# Reading the interface of a minibinder against an MmcQ/YjbR family protein

The starting design was a helical minibinder of 69 residues, modelled against an MmcQ/YjbR family DNA-binding protein from Micrococcales.

Target sequence: MAAFDDVRAIALALPETEEREGGWRMRPSWRVVGGAMFAWSRPVTGKDLAWMRERGEDPGDPVLGIRVAGDEAKRELLAAFPRVAFTIPHFDGYASVLLRLPLVDPGLLRELVIDSWLLQARRRTARAWLAEHGLAEE

Starting design: MKKEQFKEVYKIALEIKGSKKAARLMAKSVAFNAGKSPEELLKILRNNMKEPTEEAEEKAKRIVEIAKR

Every structure and binding effect described here came from a computer prediction, and none was measured.

The binder's second helix lay across the target, with Leu25 against target Phe81, Leu108 and Leu112, Lys28 paired with target Glu111, and Phe32 over target Pro106, Gly107 and Arg110. Binder Ser29 and Asn33 hydrogen-bonded to target Asp105, as did Asn48 from the third helix. Binder Lys17 and Lys50 met the target stretch from Ala80 to Pro82.

## 1. K17L

Binder Lys17, in the first helix, hydrogen-bonded to the backbone of target Ala80 and leaned on Phe81. According to the prediction, K17L made the binder better at holding the target. Leucine rested against both residues, and binder Ala22 gained contact with target Phe81. This nonpolar patch probably rewarded hydrophobic cover more than a hydrogen bond. The variant became the working design.

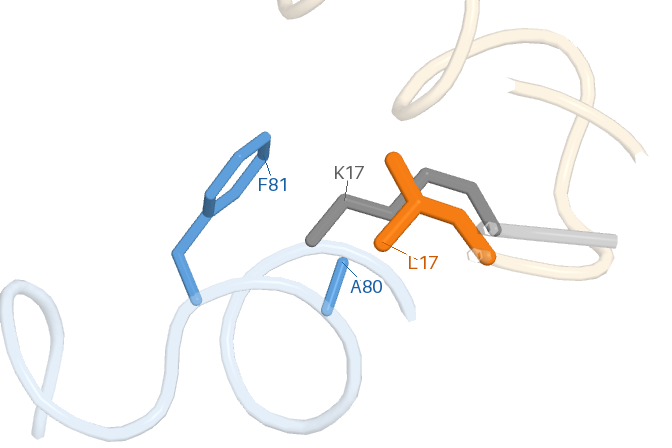
K17L beside target Ala80 and Phe81, with the old side chain in gray, the new one in orange and target residues in blue. Throughout, dashed lines are the polar contacts of just the one model drawn; some don't hold up in repeat predictions, and the text doesn't count them.

## 2. K28N

Binder Lys28, in the second helix, lay against target Glu111 and formed a salt bridge with it. When K28N was tried, modelled binding dropped. Asparagine still touched the glutamate and hydrogen-bonded to it, but a short neutral amide was probably a poor replacement for an opposite charge. Lys28 stayed.

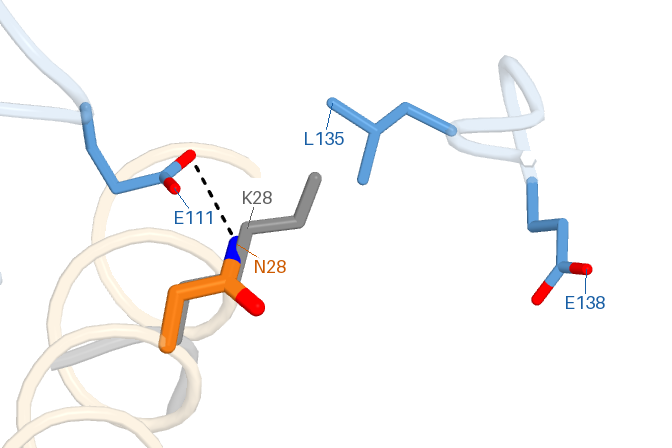
K28N with target Glu111, Leu135 and Glu138.

## 3. L25E

Binder Leu25, in the second helix, sat against target Phe81 and Leu112. Predicted binding strength for the L25E variant seemed far lower than for the working design. The binder could no longer be placed reliably. Burying a charge among hydrophobic residues is costly, and nearby target Glu111 may have added repulsion.

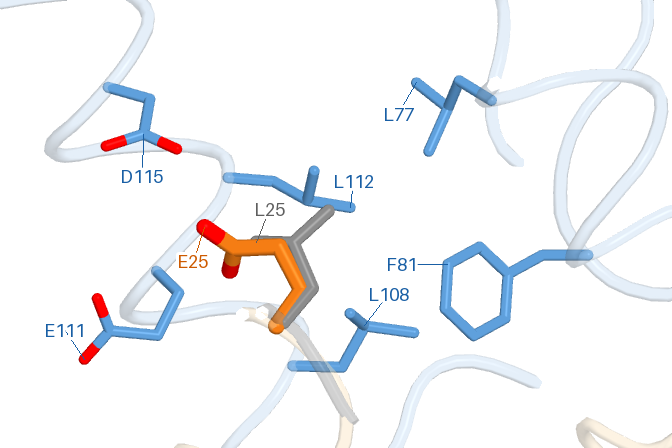
L25E laid onto the earlier pose, among target Phe81, Leu108, Glu111 and Leu112.

## 4. I44P

Binder Ile44, in the third helix, rested against target Asp105. The prediction was that I44P made the binder much worse at holding the target. Proline kept that contact, while binder Leu25 gained contact with target Glu111, and binder Ser29 with target Gly107 and the Leu108 backbone. However, hydrogen bonds from binder Asn47 to the target Leu103 backbone and from binder Asn48 to target Asp105 disappeared. Proline lacks the backbone hydrogen that a helix uses, so it probably distorted the turn carrying these asparagines.

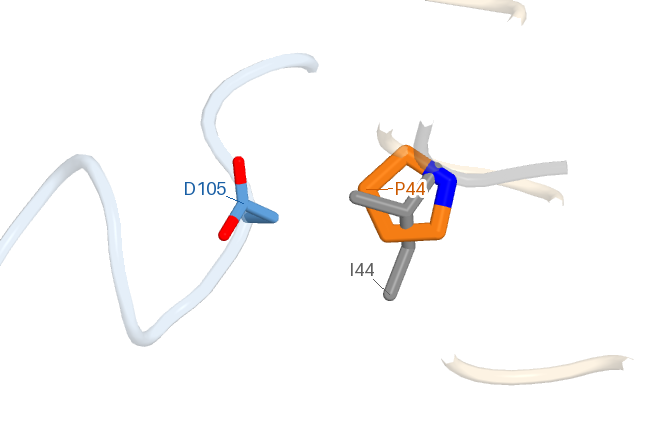
I44P next to target Asp105.

## 5. S19Y

Binder Ser19, in the loop between the first two helices, hydrogen-bonded to target Glu76. With S19Y, binding rose in the model. Tyrosine gave up that bond and lay against target Glu76 and Ala79, its broad ring plausibly covering surface that serine could not reach. The working design now carried K17L and S19Y.

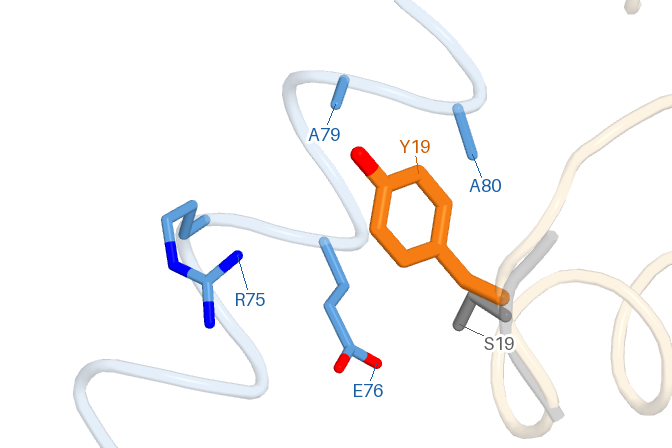
S19Y with target Arg75, Glu76, Ala79 and Ala80.

## 6. M26P

Binder Met26, within the second helix, only grazed target Phe81. Computed binding for the M26P variant appeared far weaker than for the working design. No dependable bound arrangement emerged. So light a contact hardly explains the loss; more likely, proline disrupted the helix that presented much of the interface.

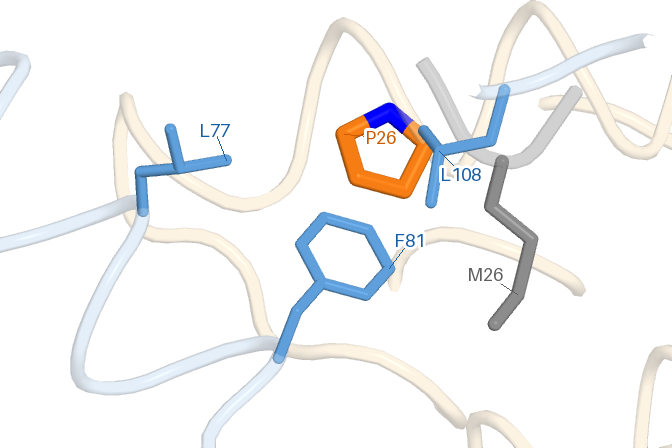
M26P overlaid on the earlier pose, near target Leu77, Phe81 and Leu108.

## 7. F32K

Binder Phe32, in the second helix, covered target Pro106, Gly107 and Arg110. According to the prediction, F32K left the binder far less able to hold the target. Its position became uncertain. Glycine leaves backbone exposed for a flat ring to lie on, a fit that flexible lysine probably could not copy, especially beside a positive arginine.

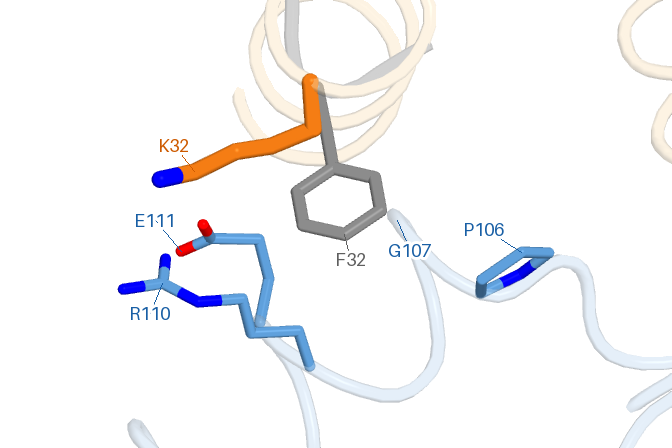
F32K laid onto the earlier pose, facing target Pro106, Gly107, Arg110 and Glu111.

## 8. F32N

This design put a small neutral amide in place of the same binder ring over target Pro106, Gly107 and Arg110. With F32N, modelled binding fell steeply. The complex had no trustworthy geometry. Since asparagine is uncharged, loss of the ring explained both substitutions better than repulsion alone.

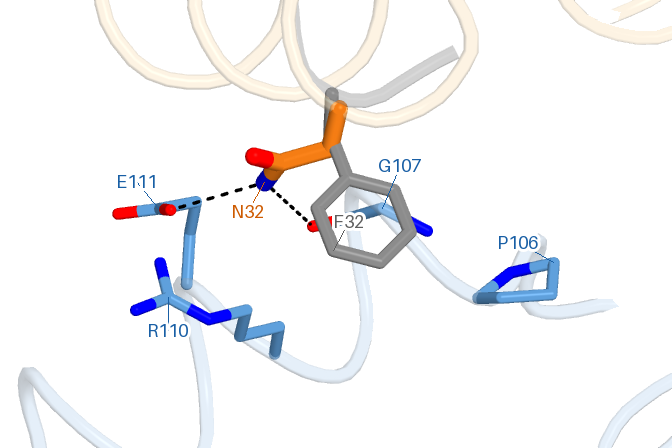
F32N beside target Pro106, Gly107, Arg110 and Glu111.

## 9. L17Q, K28Y and K50N

Binder Leu17 touched target Ala80 and Phe81, binder Lys28 paired with target Glu111, and the binder's loop residue Lys50 leaned on target Pro82. Predicted binding for the variant with L17Q, K28Y and K50N seemed far below that of the working design. The model could not settle on a placement. Losing hydrophobic cover and a salt bridge may both have mattered, but no substitution could be blamed individually.

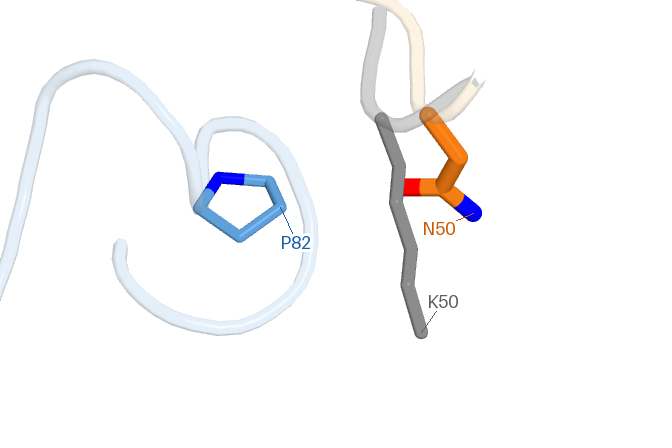
K50N overlaid on the earlier pose, beside target Pro82.

## 10. S29A

Binder Ser29, in the second helix, hydrogen-bonded to target Asp105 and touched Leu108. S29A was predicted to make the binder far worse at holding the target. No reliable complex remained. Alanine suits helices and differs from serine only by the hydroxyl, which suggested that the bond to the aspartate mattered greatly.

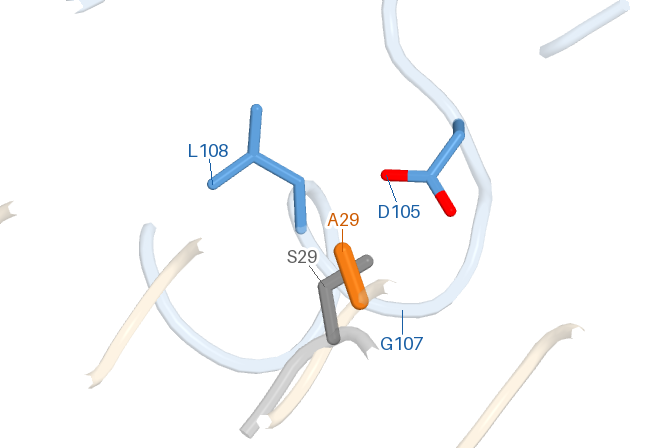
S29A with target Asp105, Gly107 and Leu108.

## 11. F32L

Here binder Phe32, lying over target Pro106, Gly107 and Arg110, became another hydrophobic residue. When F32L was tried, computed binding dropped sharply. The binder again lacked a well-defined position. Hydrophobicity alone was apparently insufficient, perhaps because branched leucine has no broad, flat face.

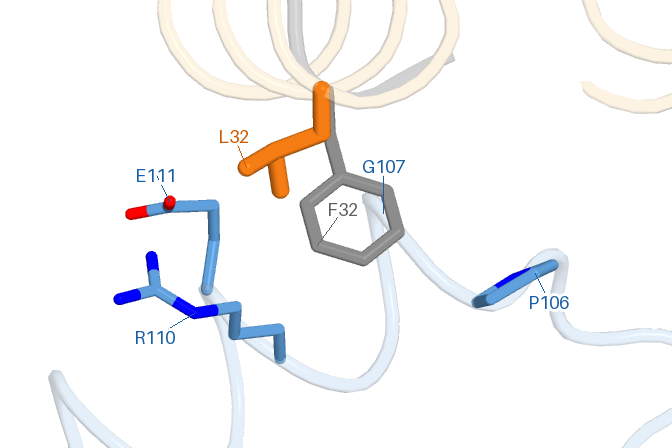
F32L laid onto the earlier pose, against target Pro106, Gly107, Arg110 and Glu111.

## 12. S29N

Binder Ser29, bonded to target Asp105 and touching Leu108, was exchanged for a larger polar residue. Modelled binding for the S29N variant looked much weaker than for the working design. Its contacts were too uncertain to read. Asparagine can also donate hydrogen bonds, so the site probably required serine's size and geometry as well.

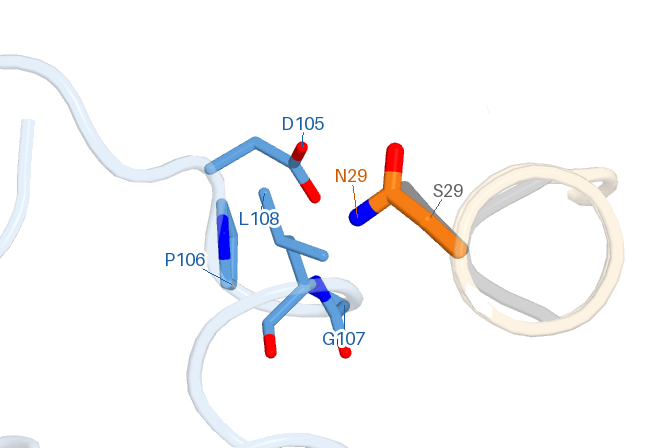
S29N overlaid on the earlier pose, with target Asp105, Pro106, Gly107 and Leu108.

## 13. S29K

This substitution replaced binder Ser29, the hydrogen-bond partner of target Asp105, with a positively charged residue. According to the prediction, S29K greatly weakened the binder's hold. No convincing arrangement was found. Although its charge complemented the aspartate, lysine was probably too long for the space.

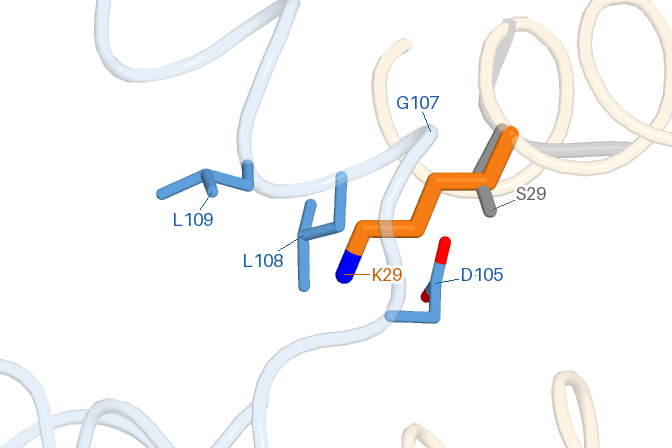
S29K laid onto the earlier pose, near target Asp105, Gly107, Leu108 and Leu109.

## 14. K20E, L25G and F32K

In the binder's second helix, Lys20 had no lasting target contact, Leu25 touched target Phe81, Glu111 and Leu112, and Phe32 covered target Pro106, Gly107 and Arg110. With K20E, L25G and F32K together, binding plunged in the model. The binder had no clear placement. F32K alone had already caused a large loss, so this design revealed little about the other two substitutions.

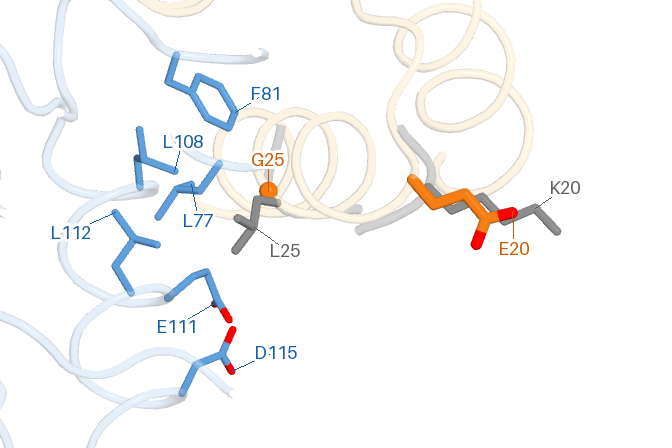
L25G and K20E overlaid on the earlier pose, with target residues including Phe81, Glu111 and Leu112.

## 15. L17V, R24Y and R46Q

Binder Leu17 rested on target Ala80 and Phe81. Binder Arg24, in the second helix, made no steady contact, and Arg46, in the third, brushed target Arg83. Predicted binding strength with L17V, R24Y and R46Q seemed higher than for the working design.

The valine kept contact with target Ala80 only, the tyrosine grazed target Glu111, and the glutamine still brushed target Arg83. Elsewhere, binder Lys21 gained a salt bridge to target Asp115 and binder Met26 settled against target Phe81. Binder Ser29 lost contact with target Leu108, and binder Asn47 lost a hydrogen bond to target Arg83. A small shift in seating may explain the gain, though no single substitution could be credited. All three entered the working design.

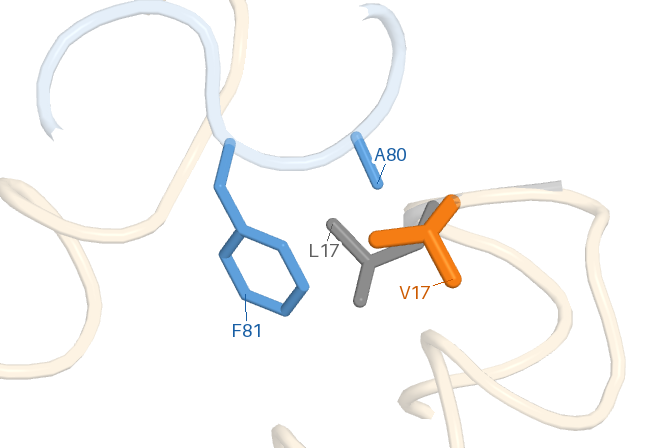
L17V beside target Ala80 and Phe81.

## 16. A22Q

Binder Ala22, early in the second helix, touched target Phe81. In the prediction, A22Q made the binder worse at holding the target. Glutamine reached target Glu76, Leu77, Ala80 and Phe81, and binder Ser29 regained target Leu108. Yet binder Leu25 lost target Leu112, and binder Lys28 lost its salt bridge to target Glu111. The longer side chain may have wedged the helix away from more valuable contacts.

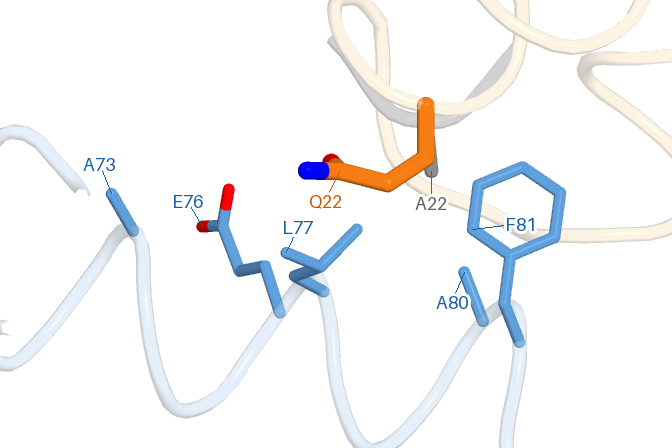
A22Q among target Glu76, Leu77, Ala80 and Phe81.

## 17. A22N, F32Q and P52V

Binder Ala22 met target Phe81, binder Phe32 covered target Pro106 and Gly107, and the binder's loop residue Pro52 skimmed target Arg83. When A22N, F32Q and P52V were tried, modelled binding fell heavily. The partners could not be positioned with confidence. Removing the ring was a likely cause, given the earlier substitutions there, but the effects were not separated.

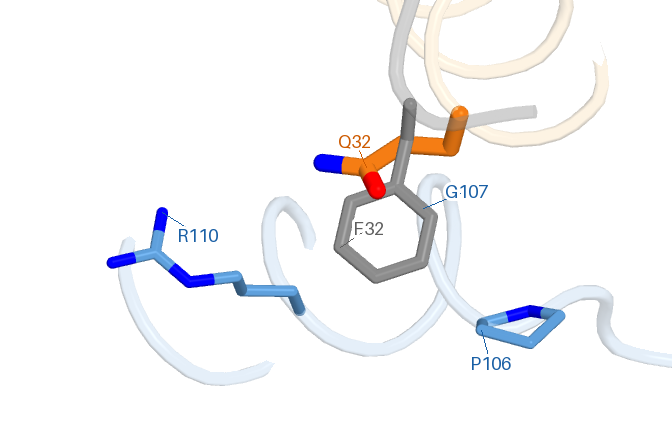
F32Q with target Pro106, Gly107 and Arg110.

## 18. N48L

Binder Asn48, in the third helix, touched target Phe81 and hydrogen-bonded to Asp105. Computed binding for the N48L variant seemed far lower than for the working design. No credible bound position emerged. Leucine might have suited the phenylalanine, but probably left the charged aspartate short of a polar partner.

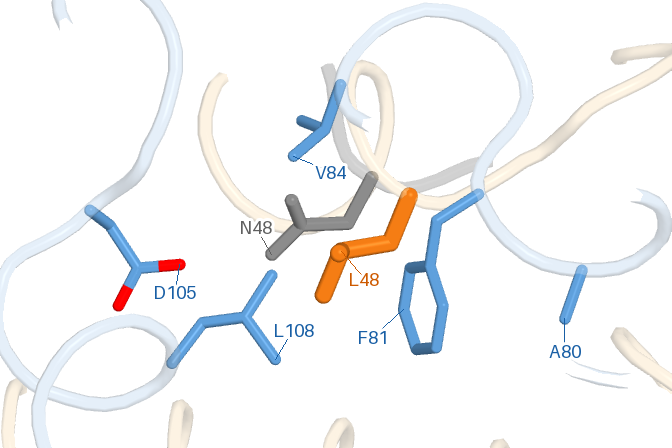
N48L laid onto the earlier pose, near target Phe81, Val84, Asp105 and Leu108.

## What this target wants from a binder

Design 15 was the best overall, with predicted binding far better than the start and a confidently modelled interface. Its net substitutions were K17V, S19Y, R24Y and R46Q.

Final design: MKKEQFKEVYKIALEIVGYKKAAYLMAKSVAFNAGKSPEELLKILQNNMKEPTEEAEEKAKRIVEIAKR

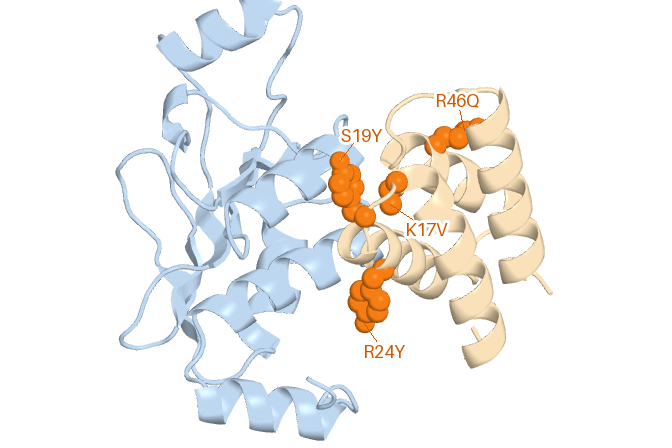
The final complex, with the target in pale blue, the binder in pale orange and side chains that differ from the start as orange spheres.

The predictions favored a second helix presenting hydrophobic Leu25 to target Phe81 and Leu112, positive Lys28 to target Glu111, and aromatic Phe32 to target Pro106 and Gly107. Around target Asp105 they favored compact hydrogen-bond donors, particularly binder Ser29 and Asn48; binder Asn33 joined them but was never varied. Near target Ala79 and Ala80, they favored a nonpolar side chain at binder position 17 and tyrosine at 19, with small alanine kept at 22.

They disfavored proline within the contacting helices, a negative charge at binder position 25, a neutral amide at 28, added bulk at 22 or 29, and every tested replacement of the ring at 32. They also disfavored nonpolar residues in place of the donors at 29 and 48: added hydrophobic surface helped at the edge of this interface, while its polar center fared best intact.